Mutating a minibinder against ribosomal protein uS8

The target was small ribosomal subunit protein uS8.

Target sequence: MVLTAGSVSSPKSHGKRFGELLWEPQRERLKVTHMTMTDPIADMLSRVRNASNAHHDVVSMPTSKLKANIAEILKQEGYIADYSVEGHELSLELKYNNRERSLSGLRRVSKPGLRVYAKSTELPQVLGGLGVAIISTSQGLLTDRQAQEKGVGGEVLAYVW

Starting binder sequence: DEDKEELLEFFEELAGIIVRMMLANGLEREAEELARDFREKFRPFKEVLAQEEVDREAFNRRAIELLMLLTRASRRMQRLVREQRRRRQ

Here is the predicted structure of the unmutated complex.
């Protein structure tokens, strides 16, 4: 049995009322343009999530060392097919193969002004290995498992599943 | 404030995923327990975020509490699902 966040169907009826407290969005989102100007990592993750939802083959953005490191983790963990840096542009190749892991969700956790730090004993492993936390540590960007193995904590940048 | 809203959505989304997985695997009591425990910890998290100046240490503590609650719930679910599979064999 393989559990993925994107493949589980919701029960109906009384389960819907029960679940309305946890899984139904309570508000609509409007303009977010200013967020992209002040948080480039949130902008990257938003672009990737939107491109994945729209089933685009490639998403591109201005490159940075941190963004390329995030892309490497996404590739190593199987969420994207590949990435490349050409000149000043980072491009991620998305995949939608039903037989392989693919991106179901991607969220920025730590934000400027609202940073989230975890000790090595507090590293989140939400969804029991069906997702990966990206941790910024003194040893660079690591997954939750890698940070646990190295005994380091850090800033919880994002969670992907 | 958009950052705060995204964080609230993040925790609600992850909690909902785990609850749905529990329900799909016949773990109704466990799903109800998680929903209750989540609400109890989510309320003070929202209160910290509602302040004009967010106490960063309180925010971090509440965020980690929620992440660890969800981590423990997911581990418990996975363990129970593995036990169900063994008994069928």
């Amino acid at each position: 049995m393989v559990l993925t966040a994107g493949s589980v169907s919701s029960p109906k009826s009384h389960g819907k009322r029960f679940g309305e407290l946890l899984w139904e969005p309570q508000r609509e989102r409007l303009k977010v343009t200013h967020m992209t100007m002040t948080d480039p990592i949130a902008d990257m993750l938003s672009r990737v999530r939107n491109a994945s939802n729209a089933h685009h083959d490639v998403v591109s953005m201005p490159t940075s060392k941190l963004k390329a490191n995030i892309a490497e983790i996404l590739k190593q963990e199987g969420y994207i097919a590949d990435y490349s840096v050409e000149g000043h542009e980072l491009s991620l190749e998305l995949k939608y193969n039903n037989r392989e892991r693919s991106l179901s969700g991607l969220r920025r956790v730590s934000k400027p002004g609202l940073r989230v730090y975890a000790k090595s004993t507090e590293l989140p492993q939400v969804l029991g290995g069906l997702g990966v936390a990206i941790i910024s540590t003194s040893q660079g960007l690591l997954t939750d498992r890698q940070a646990q193995e190295k005994g380091v904590g850090g800033e919880v940048l994002a969670y992907v599943w | 404030d958009e950052d705060k809203e995204e964080l609230l959505e993040f925790f609600e989304e992850l909690a909902g995923i785990i609850v749905r997985m529990m329900l799909a695997n016949g773990l109704e009591r466990e799903a109800e327990e998680l929903a209750r425990d989540f609400r109890e910890k989510f309320r003070p998290f929202k209160e910290v975020l509602a302040q004009e100046e967010v106490d960063r240490e309180a925010f971090n503590r509440r965020a980690i509490e929620l992440l660890m609650l969800l981590t423990r719930a997911s581990r418990r679910m996975q363990r129970l699902v593995r036990e169900q599979r063994r008994r069928r064999q």

All structures and outcomes described here were computed, not measured, by predicting each complex and assessing its interface.

The first variant put tryptophan in place of Glu2, which sat in the binder's first helix and grazed target Lys31, Val32 and Met35. In the prediction, it looked like a far worse binder than the starting design, which remained the current lead. The tryptophan only brushed target Lys111, and the binder shifted, losing the salt bridge from its Glu9 to target Arg107 and some packing against target Val126 and Trp161. The bulky ring apparently found no pocket to repay those losses.

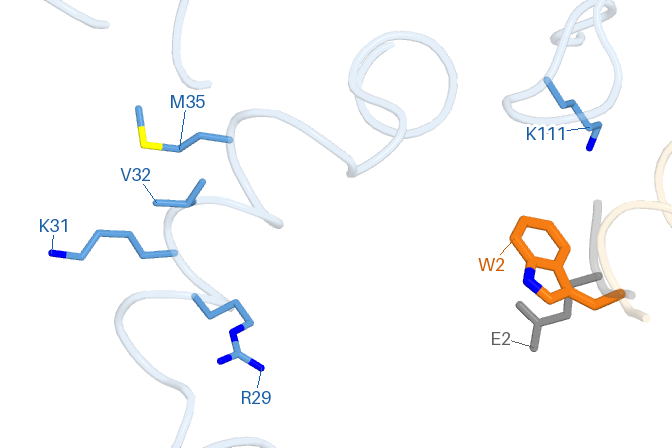
Tryptophan in place of Glu2, with the old side chain gray, the new one orange and target residues, including Lys31, Val32, Met35 and Lys111, blue. These views use one predicted model apiece and draw its polar contacts as dashes; the text counts only contacts that most of the models share.

Next came lysine in place of Leu7 and glutamine in place of Thr71. Leu7 lightly touched target Val109 and Lys111, while Thr71, in the third helix, lay against target Gln125 and hydrogen bonded to its backbone. The pair was expected to weaken the complex greatly. The binder could not be placed reliably, so its new contacts were unknown. A positive charge near target Lys111 or an overlong side chain at position 71 could each have been responsible.

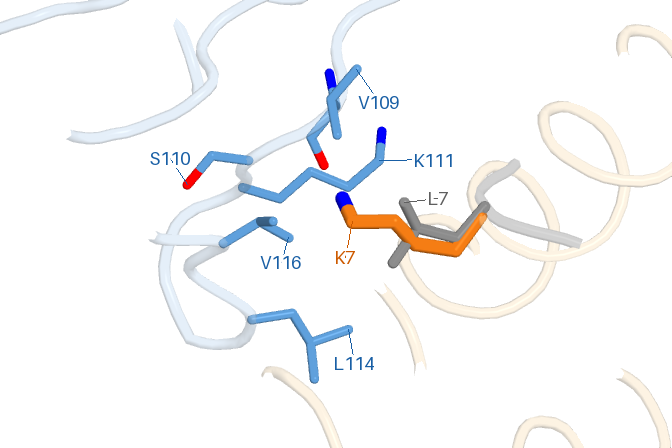
Lysine in place of Leu7, laid onto the earlier design's pose near target Val109, Lys111 and Leu114.

Leucine in place of Glu6 was combined with phenylalanine in place of Leu14, both in the first helix. Glu6 formed a salt bridge with target Lys111, and Leu14 nestled against target Val126, Tyr159 and Trp161. The binder bearing both mutations was predicted to engage the target far less tightly than the current lead. No dependable pose emerged. Leucine could not form the salt bridge, and phenylalanine may have crowded a snug site, but the two effects were not separated.

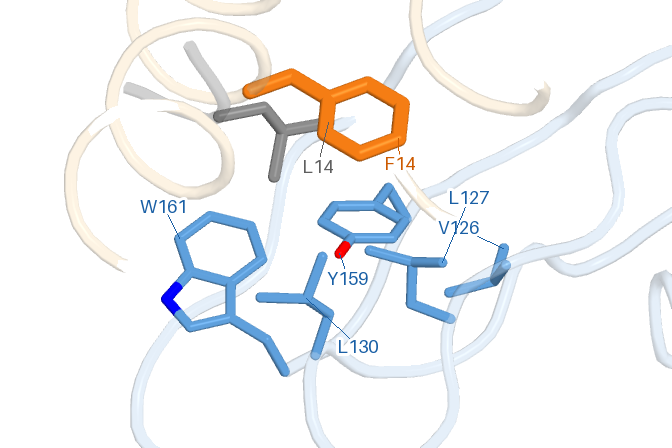
Phenylalanine in place of Leu14, with target Val126, Leu127, Tyr159 and Trp161.

Another variant carried leucine in place of Ala35 and aspartate in place of Leu67. Ala35, in the second helix, made no consistent target contact, whereas Leu67, in the third, rested on target Pro124. With both mutations present, the binder's modelled hold loosened sharply. Its position on the target became uncertain. The cost of burying a charge beside the nonpolar proline ring was a plausible cause, although position 35 may have contributed.

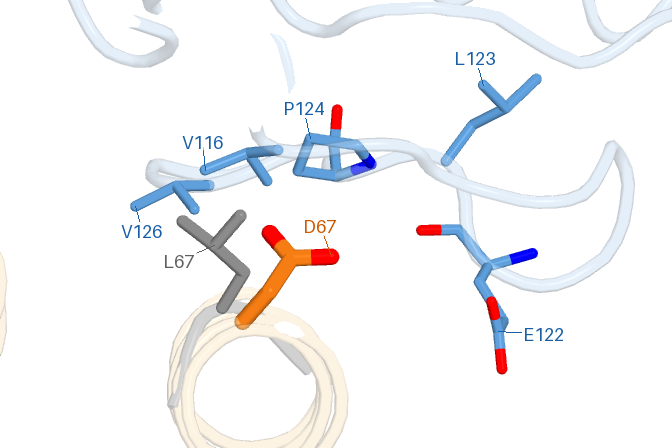
Aspartate in place of Leu67, laid onto the earlier design's pose near target Val116, Pro124 and Val126.

Threonine in place of Asp3 came with glutamate in place of Arg85. Asp3 leaned on target Lys111, and Arg85, late in the third helix, had no regular partner on the target. Modeling suggested that the binder lost much of its affinity. Thr3 still touched target Lys111, but binder Ser74 lost its hydrogen bond to the backbone of target Gly128. Removing a negative charge beside the lysine may have mattered, as may the distant charge reversal.

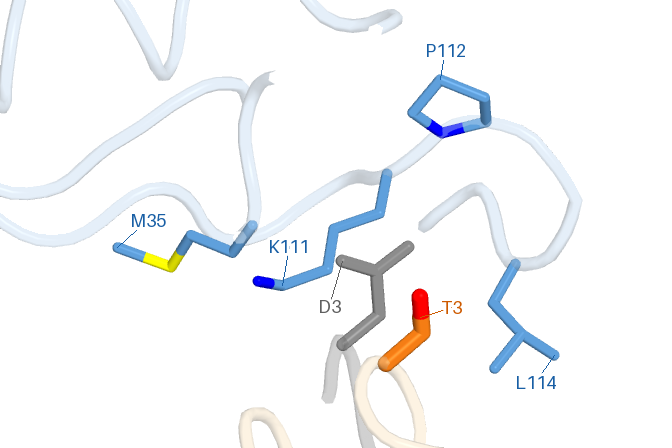
Threonine in place of Asp3, with target Met35, Lys111, Pro112 and Leu114.

The following variant put leucine in place of Arg56, a third-helix residue without lasting target contact. Relative to the current lead, this made the predicted interaction stronger, and the mutation was carried forward. Leu56 brushed target Gly113 and Leu114, and binder Thr71 gained a hydrogen bond to the backbone of target Val126. With so light a direct contact, the benefit may have come partly from a better seating of the helix.

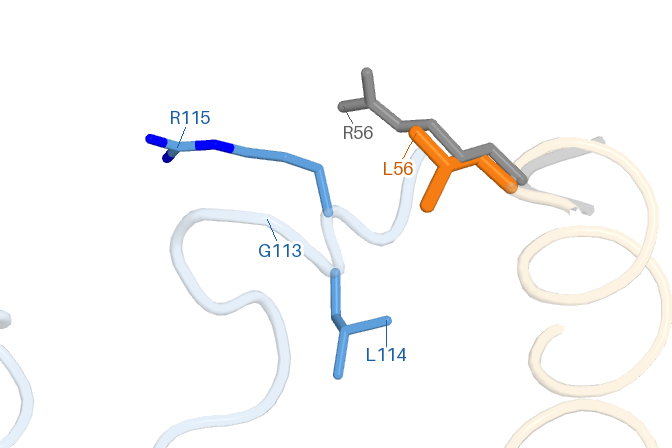
Leucine in place of Arg56, with target Gly113, Leu114 and Arg115.

On this new lead, phenylalanine in place of Glu13 was paired with tyrosine in place of Glu28. Glu13 formed a salt bridge with target Arg107 and lay against target Trp161, while Glu28, in the second helix, made no stable contact. The variant looked like a much worse binder in the prediction. Phe13 still met the tryptophan, but the salt bridge was gone and the pose moved. Binder Leu14 and Ile17 left target Trp161, and binder Ile18 left target Leu127. Losing the charge pair was a likely cause, though neither mutation was tested alone.

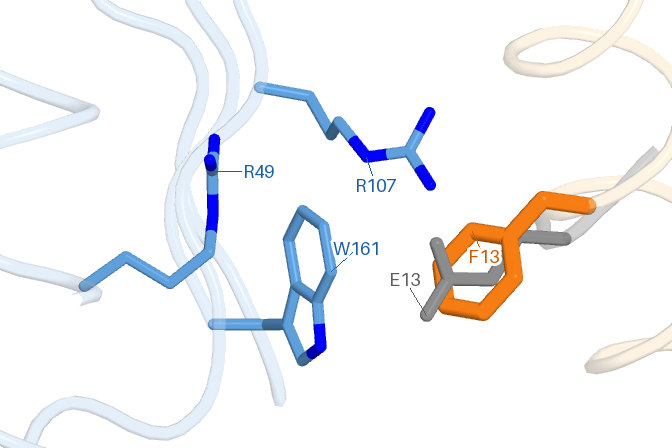
Phenylalanine in place of Glu13, with target Arg49, Arg107 and Trp161.

Isoleucine was then tried in place of Asn60, a third-helix residue that touched target Tyr117 and hydrogen bonded to its backbone. This mutation was expected to weaken the complex severely. The prediction yielded no trustworthy arrangement of the two proteins. An isoleucine side chain cannot hydrogen bond, which suggested that the asparagine had helped anchor the helix to this target strand.

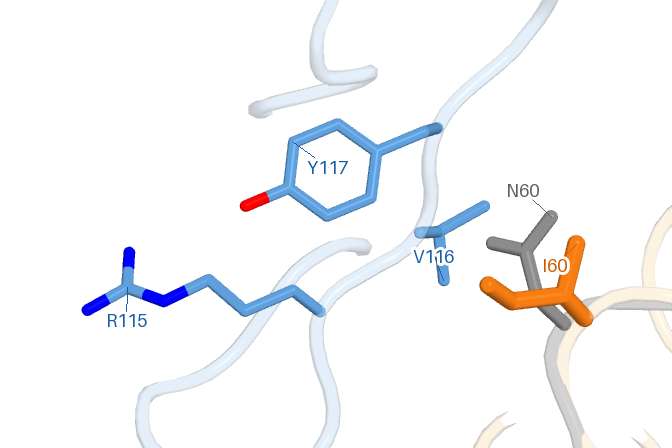
Isoleucine in place of Asn60, laid onto the earlier design's pose near target Arg115, Val116 and Tyr117.

The neighboring position received aspartate in place of Phe59, whose ring lay against target Leu114 and Val116. The binder bearing it was predicted to engage the target much less tightly than the current lead. Asp59 reached only Leu114, and the binder moved. New contacts, including one from binder Asp3 to target Gly113, came with losses, including binder Leu14's contact with target Trp161. A small charged group was probably a poor substitute for an aromatic ring on this hydrophobic patch.

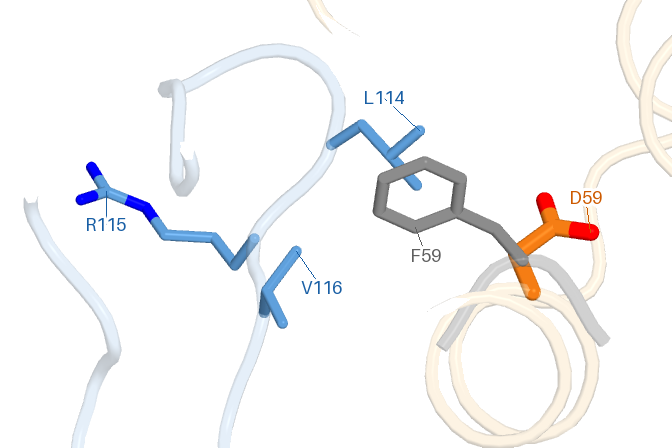
Aspartate in place of Phe59, with target Leu114, Arg115 and Val116.

Isoleucine in place of Leu8 was tested with lysine in place of Leu56. Leu8 had no persistent target contact, and Leu56 skimmed target Gly113 and Leu114. With both present, the binder's computed hold stayed about the same, and the current lead was kept. Lys56 grazed target Gly113, and in a shifted pose binder Gln78 settled against target Gly128 and bonded to its backbone. Since lysine was tolerated here, the earlier gain from replacing arginine was unlikely to reflect charge removal alone.

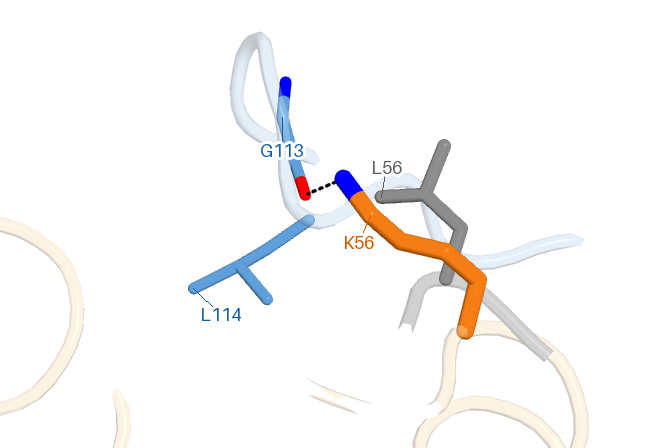
Lysine in place of Leu56, with target Gly113 and Leu114.

Next was glutamine in place of Ile64, which pressed on target Ala118 and Glu122 from the third helix. Modeling suggested that the binder lost a great deal of affinity. Gln64 only glanced off target Tyr117 and Glu122. As the pose changed, binder Thr71 found new backbone hydrogen bonds, but binder Leu14 and Ile17 came away from target Trp161. The branched hydrophobic side chain had probably helped keep both helices aligned, and added hydrogen bonds did not compensate.

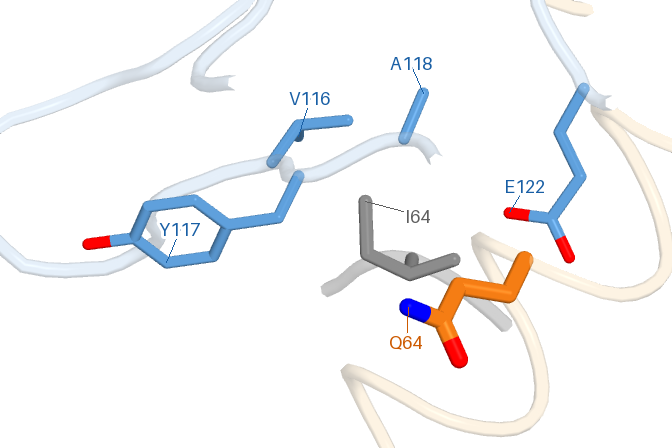
Glutamine in place of Ile64, with target Val116, Tyr117, Ala118 and Glu122.

Further along that helix, threonine was put in place of Arg75, which hydrogen bonded to target Gln125. Relative to the current lead, this made the predicted interaction weaker. The pose shifted, and Thr75 made no reliable target contact, presumably because it was too short to reach the glutamine.

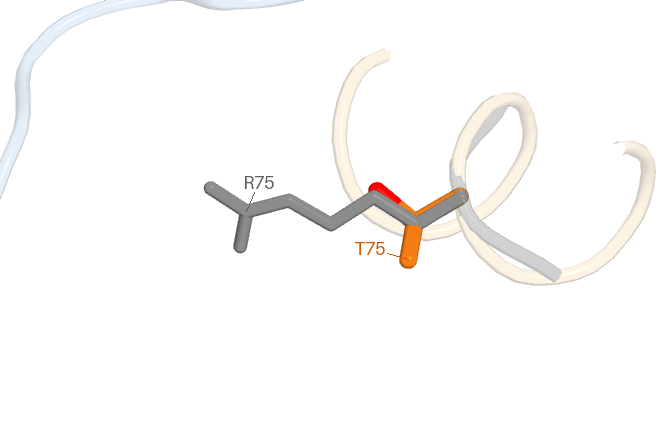
Threonine in place of Arg75, with the old binder laid onto the new pose and no target residue near enough to draw.

Another variant had threonine in place of Glu2, which in the current lead hydrogen bonded to target Thr33. In the prediction, it looked like neither a better nor a worse binder, and it was not carried forward. The binder moved and Thr2 found no regular partner, suggesting that this hydrogen bond was dispensable.

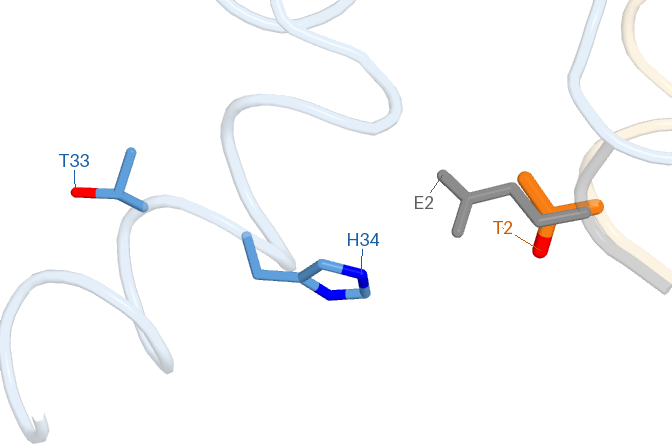
Threonine in place of Glu2, with target Thr33 and His34.

Isoleucine was also tried in place of Glu2, replacing the same partner of target Thr33. It was expected to weaken the complex markedly. As with threonine, the pose shifted and the new residue made no lasting contact, so the contacts did not explain the difference. Together with the tryptophan result, this hinted that the position was better suited to polar side chains.

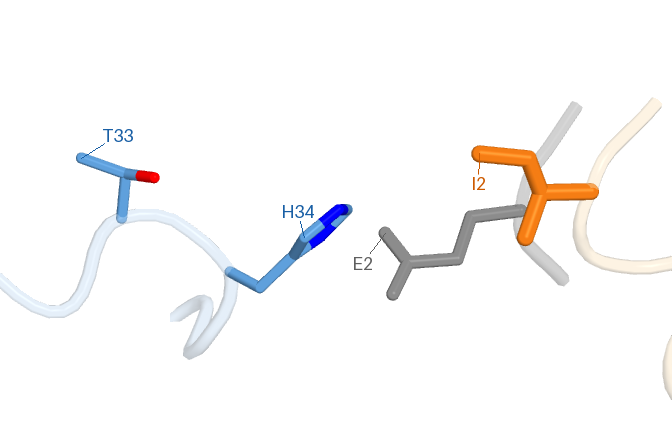
Isoleucine in place of Glu2, with target Thr33 and His34.

Leucine in place of Ile18 was combined with valine in place of Gln78. Ile18, in the first helix, rested on target Leu127, while Gln78, in the third, lightly touched target Leu127, Gly128 and Gly129. The binder bearing both was predicted to engage the target more tightly, and it became the current lead. Val78 sat against target Gly128, whereas Leu18 made no consistent contact. In the shifted pose, binder Leu67 reached target Tyr159, though some packing against target Val126 and Leu130 was lost. Compact valine may have suited the glycine-rich loop, but neither mutation could be credited alone.

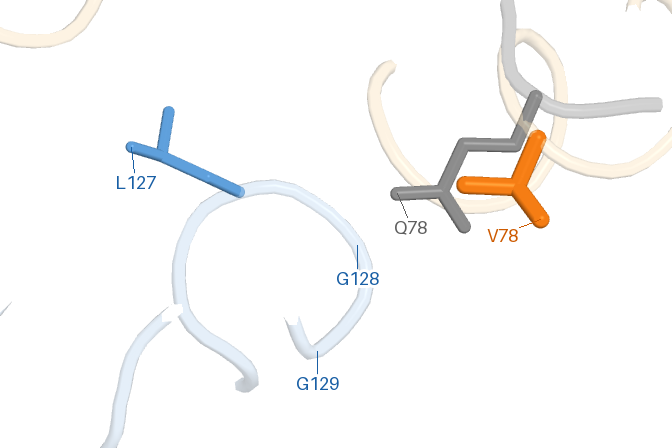
Valine in place of Gln78, with target Leu127, Gly128 and Gly129.

Lysine in place of Glu9 was then paired with tyrosine in place of Phe10. Glu9 grazed target Arg107, and Phe10 lay against target Arg107, Val109 and Tyr159. With both present, the binder's modelled hold loosened greatly. Lys9 had no stable contact, while Tyr10 kept the old contacts and added target Trp161. However, binder Glu13 and Leu14 lost that tryptophan, and binder Ile17 lost target Leu127. The added hydroxyl may have displaced its neighbors, or the lysine may have been repelled by target Arg107.

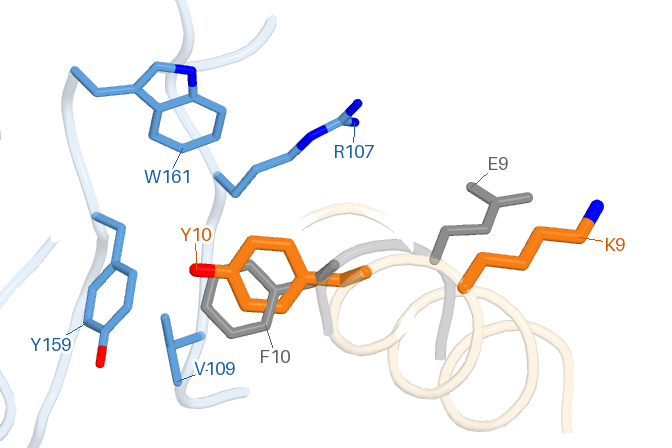
Tyrosine in place of Phe10 and lysine in place of Glu9, with target Arg107, Val109, Tyr159 and Trp161.

The best design overall carried leucine in place of Ile18, leucine in place of Arg56 and valine in place of Gln78. It was predicted to bind far better than the starting design, and its interface was modelled with confidence.

Final binder sequence: DEDKEELLEFFEELAGILVRMMLANGLEREAEELARDFREKFRPFKEVLAQEEVDLEAFNRRAIELLMLLTRASRRMVRLVREQRRRRQ

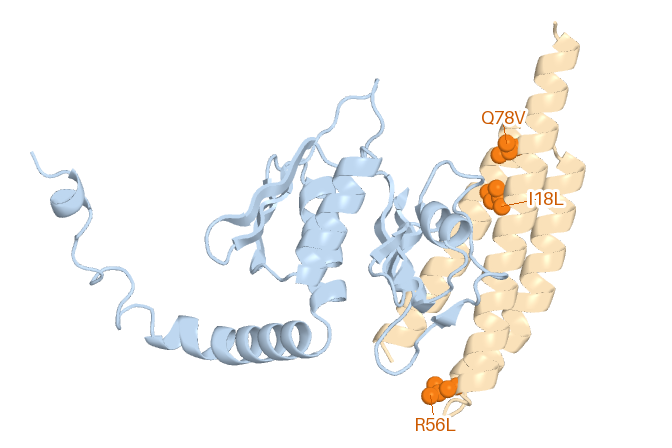
The whole final complex, with the target pale blue, the binder pale orange and the side chains that differ from the start as orange spheres.

Against this target, the predictions favored a hydrophobic face spanning the binder's first and third helices. Aromatic Phe10 and aliphatic Leu14 and Ile17 covered the target surface around Val109, Leu127, Tyr159 and Trp161. Binder Phe59, Ile64 and Leu67 followed the target from Leu114 to Pro124, and single mutations supported keeping positions 59 and 64 nonpolar.

Around that face, the predictions favored Asn60 bonding to the backbone of target Tyr117 and the long Arg75 reaching target Gln125. Paired mutations gave less direct support for binder Thr71 and for acidic residues at binder positions 3, 6 and 13, facing target Lys111 and Arg107. The predicted gains arose at the margins of the interface, from Leu56 and from Leu18 with Val78. The changes to avoid were charged or polar groups in the hydrophobic face, nonpolar replacements for the anchoring asparagine and salt-bridging glutamates, and bulky hydrophobic residues at binder position 2.